# Fitting a helical minibinder to a Toprim domain-containing protein

The site on this target, a Toprim domain-containing protein, poses a problem of mixed chemistry. Aliphatic and aromatic side chains lie among charged groups and loops with exposed backbone. A binder must cover the oily patches without stripping water from polar groups and leaving them unpaired.

Target sequence: MFHLGVVDNPYPGHEGYKGKLVIPYITPSGVVDLRFRSIRGEDPKYIGLPGAKTTMFNAQVVLTANGYICVTEGEIDCITVAAKTGHPAVGIPGANNWKPYYTKILDDFDTVIVLADGDSPGLEFGKKISRELGNVNIIQMPEGHDVNSIVLQEGSGWLDERIRKCFVR

Starting binder, 85 residues: MTELERRKERARRAAASLQATLSPGMSMEERARRAVSIARGMDLLDQKLFLVEFIGIQAALIKNPEERQRVIQDFAELFLMLLYS

Modelled complex:
């Protein structure tokens, strides 16, 4: 029972606005696409950076989550947590791509739950985060598993139960 | 309950007011900087509500679902980088 409105469809009150709110800002999709592509896909600075794809996956959930947040090392595990358990989750692409502001973001939560792969690199990922933050709980998957594989094997209830044990009752 | 509804309405009005000041050619980064500048004057809950409403305005113009999701993520990343850097 997570929420102060997190289940809120970002646009639940917008059904009355669908045609009205959108109309003033509807542009030819080609124009909008070109501007966003120019900012994102064709910017040489982003393409040329070492460690491409160093961004926090699913970052928008930070803006809606309260109290706690889950952290996974990769996109697939993050999607699994979010889709199969409904818990707020972000994916961080490895400890070597940790940005200093991630620490500040996560420090604003009461509890950060790191869902670590069931191997030595997974444990090291969790340990590095714990050195940066004082509010971390590490759930290491069983040996040989990641979040996705353990949910396939044991079901999402297995993961949900362990996550719920980490945040304040 | 009433307080949350009041905060949501305040957030919507702030997001609409900001939107009214933006030019069509303004880049995503410029839009994000202005939004964050306003958000810094708010408490954490109001910040989150305001930034979510502002993202919603930007995303509403995009019909392609994959691109819409990408824009939502990029604004969120920019906001977080600017707020917390």
């Amino acid at each position: 029972m997570f929420h102060l409105g997190v289940v809120d469809n970002p646009y639940p009150g917008h059904e009355g606005y669908k045609g009205k709110l959108v109309i003033p800002y509807i542009t030819p999709s080609g124009v909008v696409d070109l501007r966003f592509r120019s900012i994102r896909g064709e910017d040489p600075k982003y393409i040329g950076l070492p460690g491409a794809k160093t961004t926090m996956f699913n970052a928008q959930v930070v803006l809606t989550a309260n109290g706690y947040i889950c952290v996974t090392e990769g996109e697939i595990d993050c999607i699994t947590v979010a889709a199969k358990t409904g818990h707020p989750a972000v994916g961080i692409p490895g400890a070597n791509n940790w940005k200093p502001y991630y620490t500040k973001i996560l420090d604003d939560f009461d509890t950060v739950i790191v869902l670590a792969d069931g191997d030595s690199p997974g444990l090291e990922f969790g340990k590095k985060i714990s050195r940066e933050l004082g509010n971390v709980n590490i759930i290491q998957m069983p040996e040989g598993h990641d979040v996705n594989s353990i949910v396939l094997q044991e079901g999402s209830g297995w993961l949900d139960e362990r996550i719920r044990k980490c945040f304040v009752r | 309950m009433t307080e949350l509804e009041r905060r949501k309405e305040r957030a919507r009005r702030a997001a609409a007011s900001l939107q009214a000041t933006l030019s069509p050619g303004m880049s995503m980064e410029e839009r994000a900087r202005r939004a964050v500048s306003i958000a810094r004057g708010m408490d954490l809950l109001d910040q989150k509500l305001f930034l979510v409403e502002f993202i919603g305005i930007q995303a509403a113009l995009i019909k392609n679902p994959e691109e819409r999701q990408r824009v939502i993520q990029d604004f969120a990343e920019l906001f977080l980088m600017l707020l917390y850097s």

All structures and binding effects here are computed predictions, not experimental measurements. Each round makes one replacement in the baseline, the best design up to that point.

## Round 1: A76G

Ala76, in the binder's fourth helix, rests against target Gln60. If it becomes glycine, does binding suffer?

Result: Yes, predicted binding suffers greatly, and alanine stays. Gly76 only grazes target Ala59 and Gln60, and the binder docks differently. Losing the methyl group probably costs both packing and helix stability.

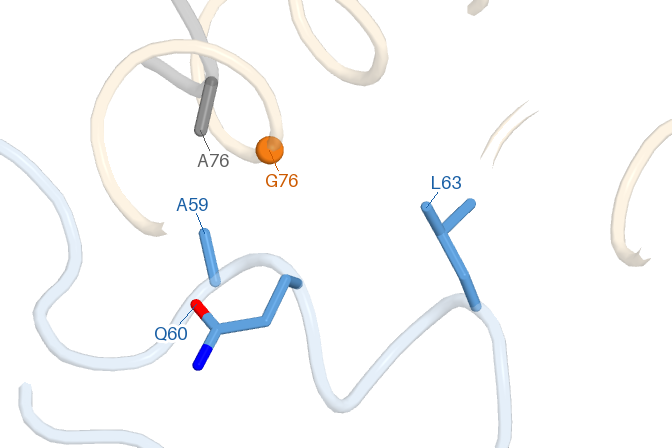
A76G near target Ala59, Gln60 and Leu63, with the old side chain in gray, the new residue in orange and target residues in blue. In every panel, a dashed line is a polar contact in that particular model; only those that persist from model to model count as bonds in the text.

## Round 2: S27V

Ser27 lies in a binder loop and has no lasting contact with the target. Does a valine here make binding tighter or looser?

Result: Neither; the variant is predicted to bind about as well, and the baseline stands. Although the modelled pose differs, Val27 also finds no steady partner, which may explain the indifference.

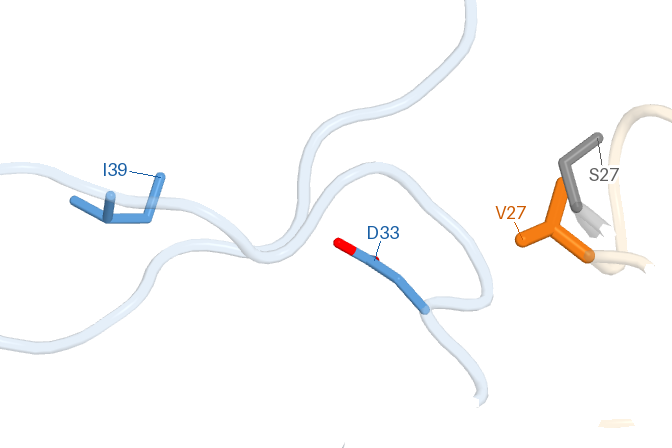
S27V, shown with target Asp33 and Ile39.

## Round 3: M81A

Binder Met81, in helix 4, lies against target Tyr101. With alanine in its place, does the binder become less sticky?

Result: Yes, far less sticky in the model, so methionine is retained. Ala81 still meets Tyr101 in a shifted pose, but a methyl group presumably covers much less of the ring than a long side chain does.

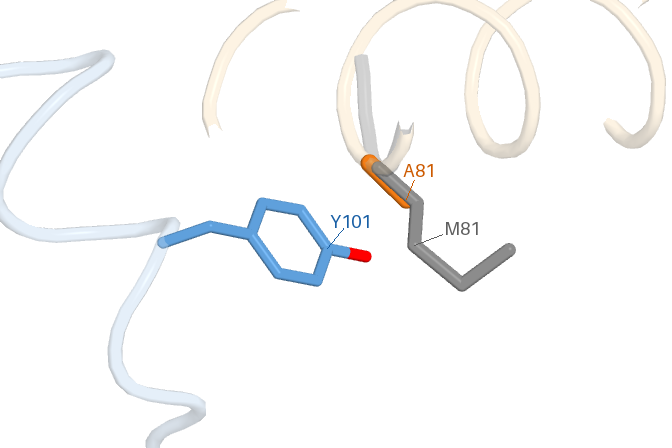
M81A beside target Tyr101, with the old binder superimposed on the new pose.

## Round 4: Y84N

Near the end of helix 4, binder Tyr84 touches target Lys104, Ile105 and Asp108. It hydrogen-bonds to Asp108 and, through its backbone, to Lys104. Is asparagine tolerated without loss of affinity?

Result: No, much of the predicted affinity is lost, and the replacement is dropped. The variant cannot be placed reliably on the target, so its contacts are unknown. A short amide plausibly lacks both the ring's surface and the hydroxyl's reach.

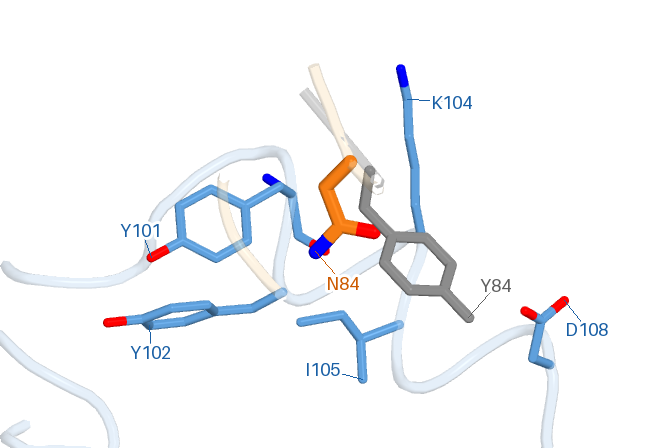
Y84N laid onto the earlier design's pose, among target Tyr101, Tyr102, Lys104, Ile105 and Asp108.

## Round 5: S85Y

Ser85, the binder's C-terminal residue, only brushes target Tyr101 and Lys104. Does tyrosine give better affinity than the baseline has?

Result: No, computed affinity is far poorer, and serine stays. Tyr85 makes only glancing contact with Lys104. As the pose shifts, binder Leu51 leaves target Leu63, and binder Tyr84 loses its backbone hydrogen bond to Lys104. The added bulk seems to unsettle existing contacts while supplying little of its own.

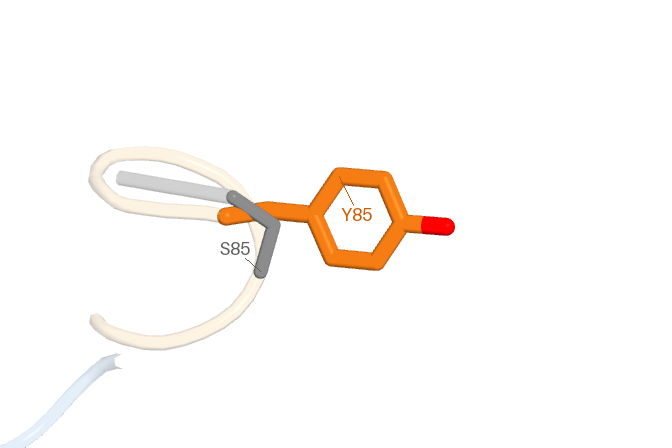
S85Y with the old binder superimposed on the new pose and no target residue near enough to draw.

## Round 6: A76H

Binder Ala76 presents just a methyl group to target Gln60. What does a histidine ring at this helix 4 position do to the interaction?

Result: It loosens the predicted interaction, and the baseline is unchanged. His76 reaches target Leu63 as well as Gln60, but the binder sits differently. Together with the glycine result, this suggests a close fit that suits a small, helix-favoring residue.

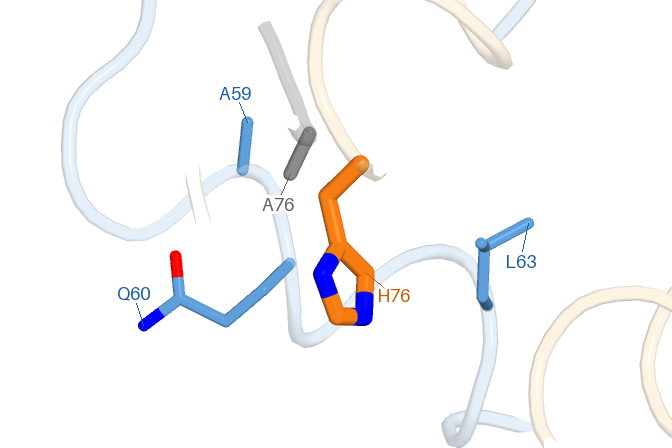
A76H, shown with target Ala59, Gln60 and Leu63.

## Round 7: E77V

Binder Glu77, in helix 4, leans on target Thr55. If valine replaces it, does binding suffer?

Result: No, binding is expected to hold steady, and with no gain the replacement is set aside. Val77 skims target Thr55, Met56, Ala59 and Tyr101. A shift brings binder Met28, Ala60 and Leu61 against target Tyr46, Arg37 and Pro44, respectively, while binder Tyr84 loses its packing against Asp108. These changes may offset one another, and the negative charge appears dispensable.

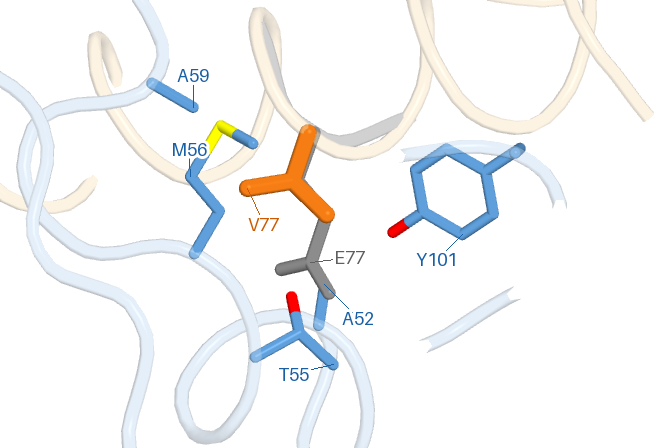
E77V near target Ala52, Thr55, Met56, Ala59 and Tyr101, with the old binder laid onto the new pose.

## Round 8: Y84R

Binder Tyr84 sits against target Lys104 and Ile105 and hydrogen-bonds to the acidic Asp108. With positively charged arginine there, does the binder hold more tightly or more loosely?

Result: Far more loosely, by prediction, so tyrosine remains. No dependable pose emerges to show whether the charges pair. A flexible chain may be a poor substitute for a rigid ring here.

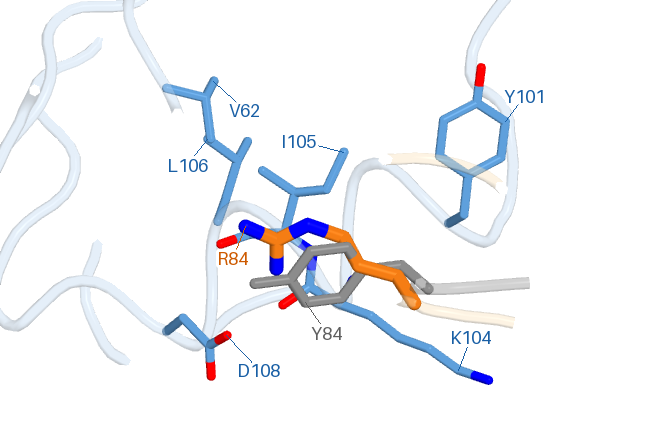
Y84R placed on the earlier design's pose, with target Val62, Tyr101, Lys104, Ile105, Leu106 and Asp108.

## Round 9: Q73N

Binder Gln73, in helix 4, lightly touches target Asn58 and Gln60. Asparagine carries the same amide on a chain one carbon shorter. Does this replacement make the binder less sticky?

Result: No, it is predicted to become stickier, and Q73N enters the baseline. In a different pose, Asn73 hydrogen-bonds to the backbone of target Met56, Asn58 and Ala59. The shorter chain probably positions the amide to match this backbone, with less flexibility to give up on binding.

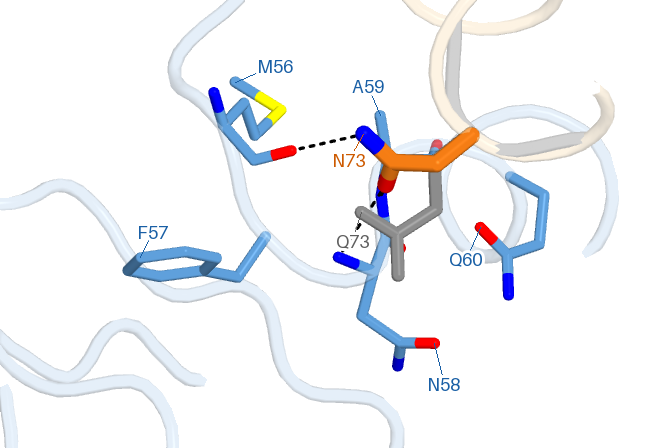
Q73N beside target Met56, Phe57, Asn58, Ala59 and Gln60, with the old binder superimposed on the new pose.

## Round 10: E77N

In the new baseline, binder Glu77 contacts target Thr54, Tyr101 and Tyr102. It hydrogen-bonds to both tyrosines and to the backbone of Thr55 and Met56. Is asparagine tolerated without loss of affinity?

Result: Yes, and predicted affinity even improves, making Q73N/E77N the baseline. Of those contacts, Asn77 keeps only the bond to the Met56 backbone. The pose shifts, setting binder Glu53 against target Pro28 and binder Ile72 against target Tyr25, while binder Tyr84 no longer packs against Asp108.

A neutral amide may cost less to bury than a carboxylate while still offering a hydrogen bond. Valine, tried on the earlier baseline, removes the charge but has no such bonding group.

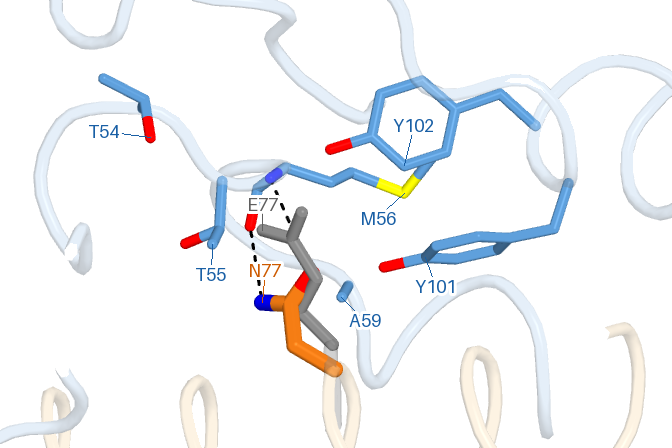
E77N among target Thr54, Thr55, Met56, Ala59, Tyr101 and Tyr102.

## Round 11: Y84R

Binder Tyr84 now nestles against target Tyr101, Lys104 and Ile105, keeping its hydrogen bonds to Lys104 and Asp108. In this setting, does arginine give better affinity?

Result: No, modelled affinity is much poorer, and the baseline stands. Arg84 forms a salt bridge with Asp108 and touches Lys104 and Ile105, but loses the Tyr101 contact and the backbone bond. In the shifted pose, binder Asn77 and Leu80 engage Tyr101, while the contacts with target Pro28 and Tyr25 disappear. Charge pairing apparently cannot repay the loss of tyrosine's fit.

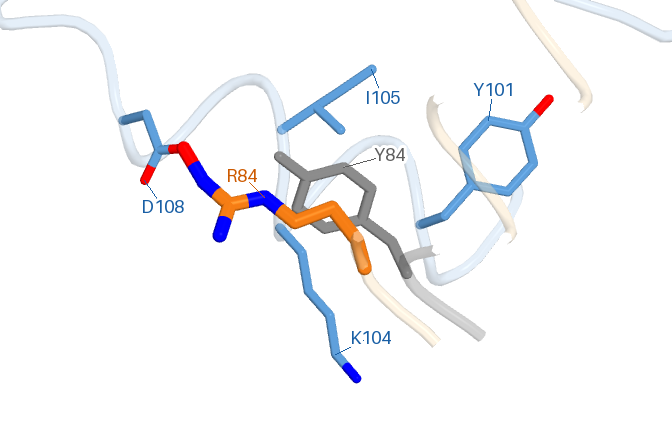
Y84R, shown with target Tyr101, Lys104, Ile105 and Asp108.

## Round 12: A20L

Ala20, in the binder's first helix, has no consistent target partner. What does leucine here do to the interaction?

Result: Nothing notable; the predicted interaction holds, and the replacement is not kept. Leu20 reaches target Phe36, and binder Arg70 gains a hydrogen bond to the backbone of target Tyr46. The contacts do not explain why these additions bring no benefit.

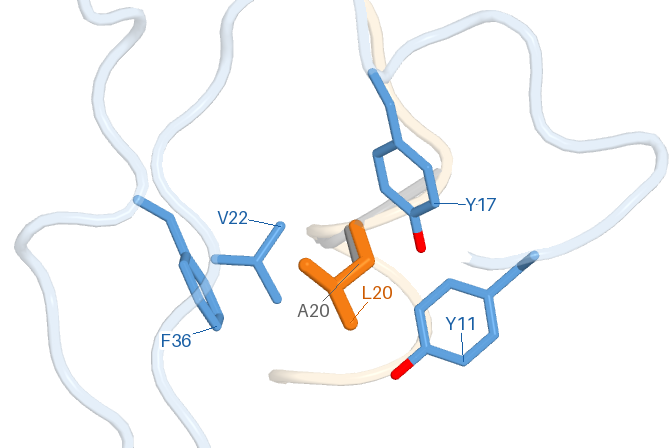
A20L near target Tyr11, Tyr17, Val22 and Phe36, with the old binder laid onto the new pose.

## Round 13: P24E

Pro24, in a binder loop, rests against target Arg40 and Glu42. If it becomes glutamate, does binding suffer?

Result: No, computed binding stays level, and the baseline keeps proline. Glu24 meets target Thr27 instead. As the pose shifts, binder Glu67 and Arg70 engage target Lys45 and Tyr46, respectively. Binder Arg31 and Gln58 lose their hydrogen bonds to Tyr46, and binder Glu53 leaves Pro28. The exchange looks roughly even.

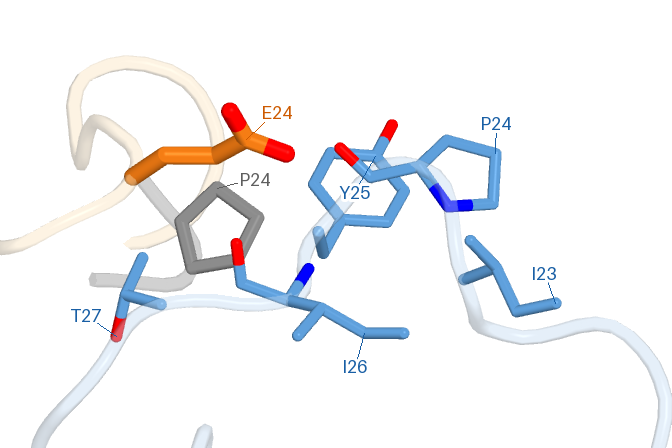
P24E beside target Ile23, Pro24, Tyr25, Ile26 and Thr27, with the old binder superimposed on the new pose.

## Round 14: M81K

Binder Met81 still lies against target Tyr101. Does lysine at this position bind more tightly or more loosely?

Result: Neither; predicted binding is about equal, and methionine stays. Lys81 preserves the Tyr101 contact, perhaps because its long hydrocarbon stem provides the surface that alanine lacks. Elsewhere, a shift trades contacts with target Pro28, Arg37 and Tyr25 for ones with Ile39 and Leu34, and puts binder Glu67 near the like charge of target Asp43.

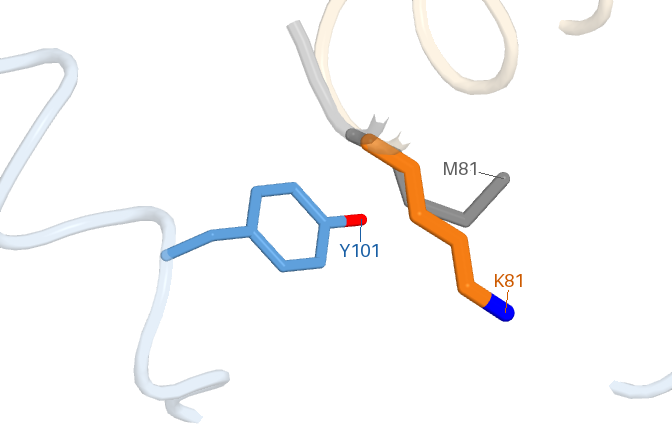
M81K beside target Tyr101.

## Round 15: Q19L

Binder Gln19, in helix 1, just grazes target Phe36. With leucine there, does the binder become less sticky?

Result: No, it is about equally sticky in the model, and the baseline is retained. Leu19 has no persistent target contact, suggesting that this position contributes little. The shifted binder gains contacts with target Tyr17 and Lys45 but loses others with Glu42, Tyr46 and Pro28.

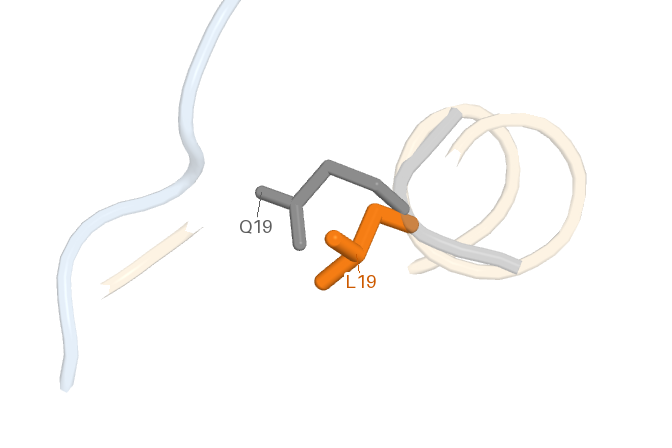
Q19L with the old binder laid onto the new pose and no target residue close enough to show.

## Round 16: Y84M

Binder Tyr84 combines packing against target Tyr101, Lys104 and Ile105 with hydrogen bonds to Lys104 and Asp108. Is methionine tolerated without loss of affinity?

Result: No, predicted affinity falls sharply, and tyrosine is kept. Met84 touches the same three residues, and binder Leu80 gains contact with Tyr101, but both hydrogen bonds vanish. Hydrophobic contact alone seems insufficient, although this replacement cannot separate the value of the ring from that of its hydroxyl.

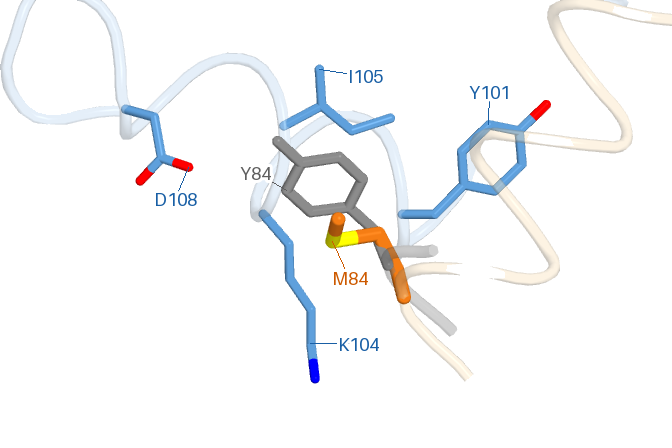
Y84M among target Tyr101, Lys104, Ile105 and Asp108.

## The resulting design: Q73N/E77N

The best design carries Q73N/E77N. It is predicted to bind far better than the starting binder, and its interface is modelled with confidence.

Final sequence: MTELERRKERARRAAASLQATLSPGMSMEERARRAVSIARGMDLLDQKLFLVEFIGIQAALIKNPEERQRVINDFANLFLMLLYS

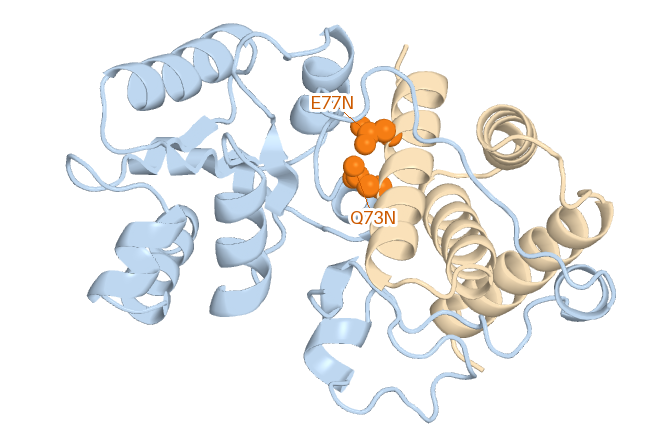
The whole final complex, with the target in pale blue, the binder in pale orange and the Q73N/E77N side chains as orange spheres.

## What this target wants from a binder

The predictions favor an interface carried by the binder's fourth helix. At positions 73 and 77, they favor short, neutral amides that hydrogen-bond to the target backbone between Met56 and Ala59. Position 76 does best with alanine, and position 81 appears to need a chain long enough to lie along target Tyr101, whether methionine or lysine. At position 84, tyrosine far outperforms every alternative tried, probably because it both packs against Tyr101, Lys104 and Ile105 and bonds to Asp108.

Around these positions, binder Leu80 covers target Val62 and Ile105, binder Lys48 and Val52 meet target Leu63, and several binder residues surround target Tyr46. Their importance is not tested directly. The replacements at binder positions 19, 20, 24 and 27 make little predicted difference.

The predictions argue against glycine or histidine at 76, alanine at 81, asparagine, arginine or methionine at 84, and a bulky tyrosine at 85. They favor side chains whose length and polarity match the local surface over those that merely add a contact or an opposite charge.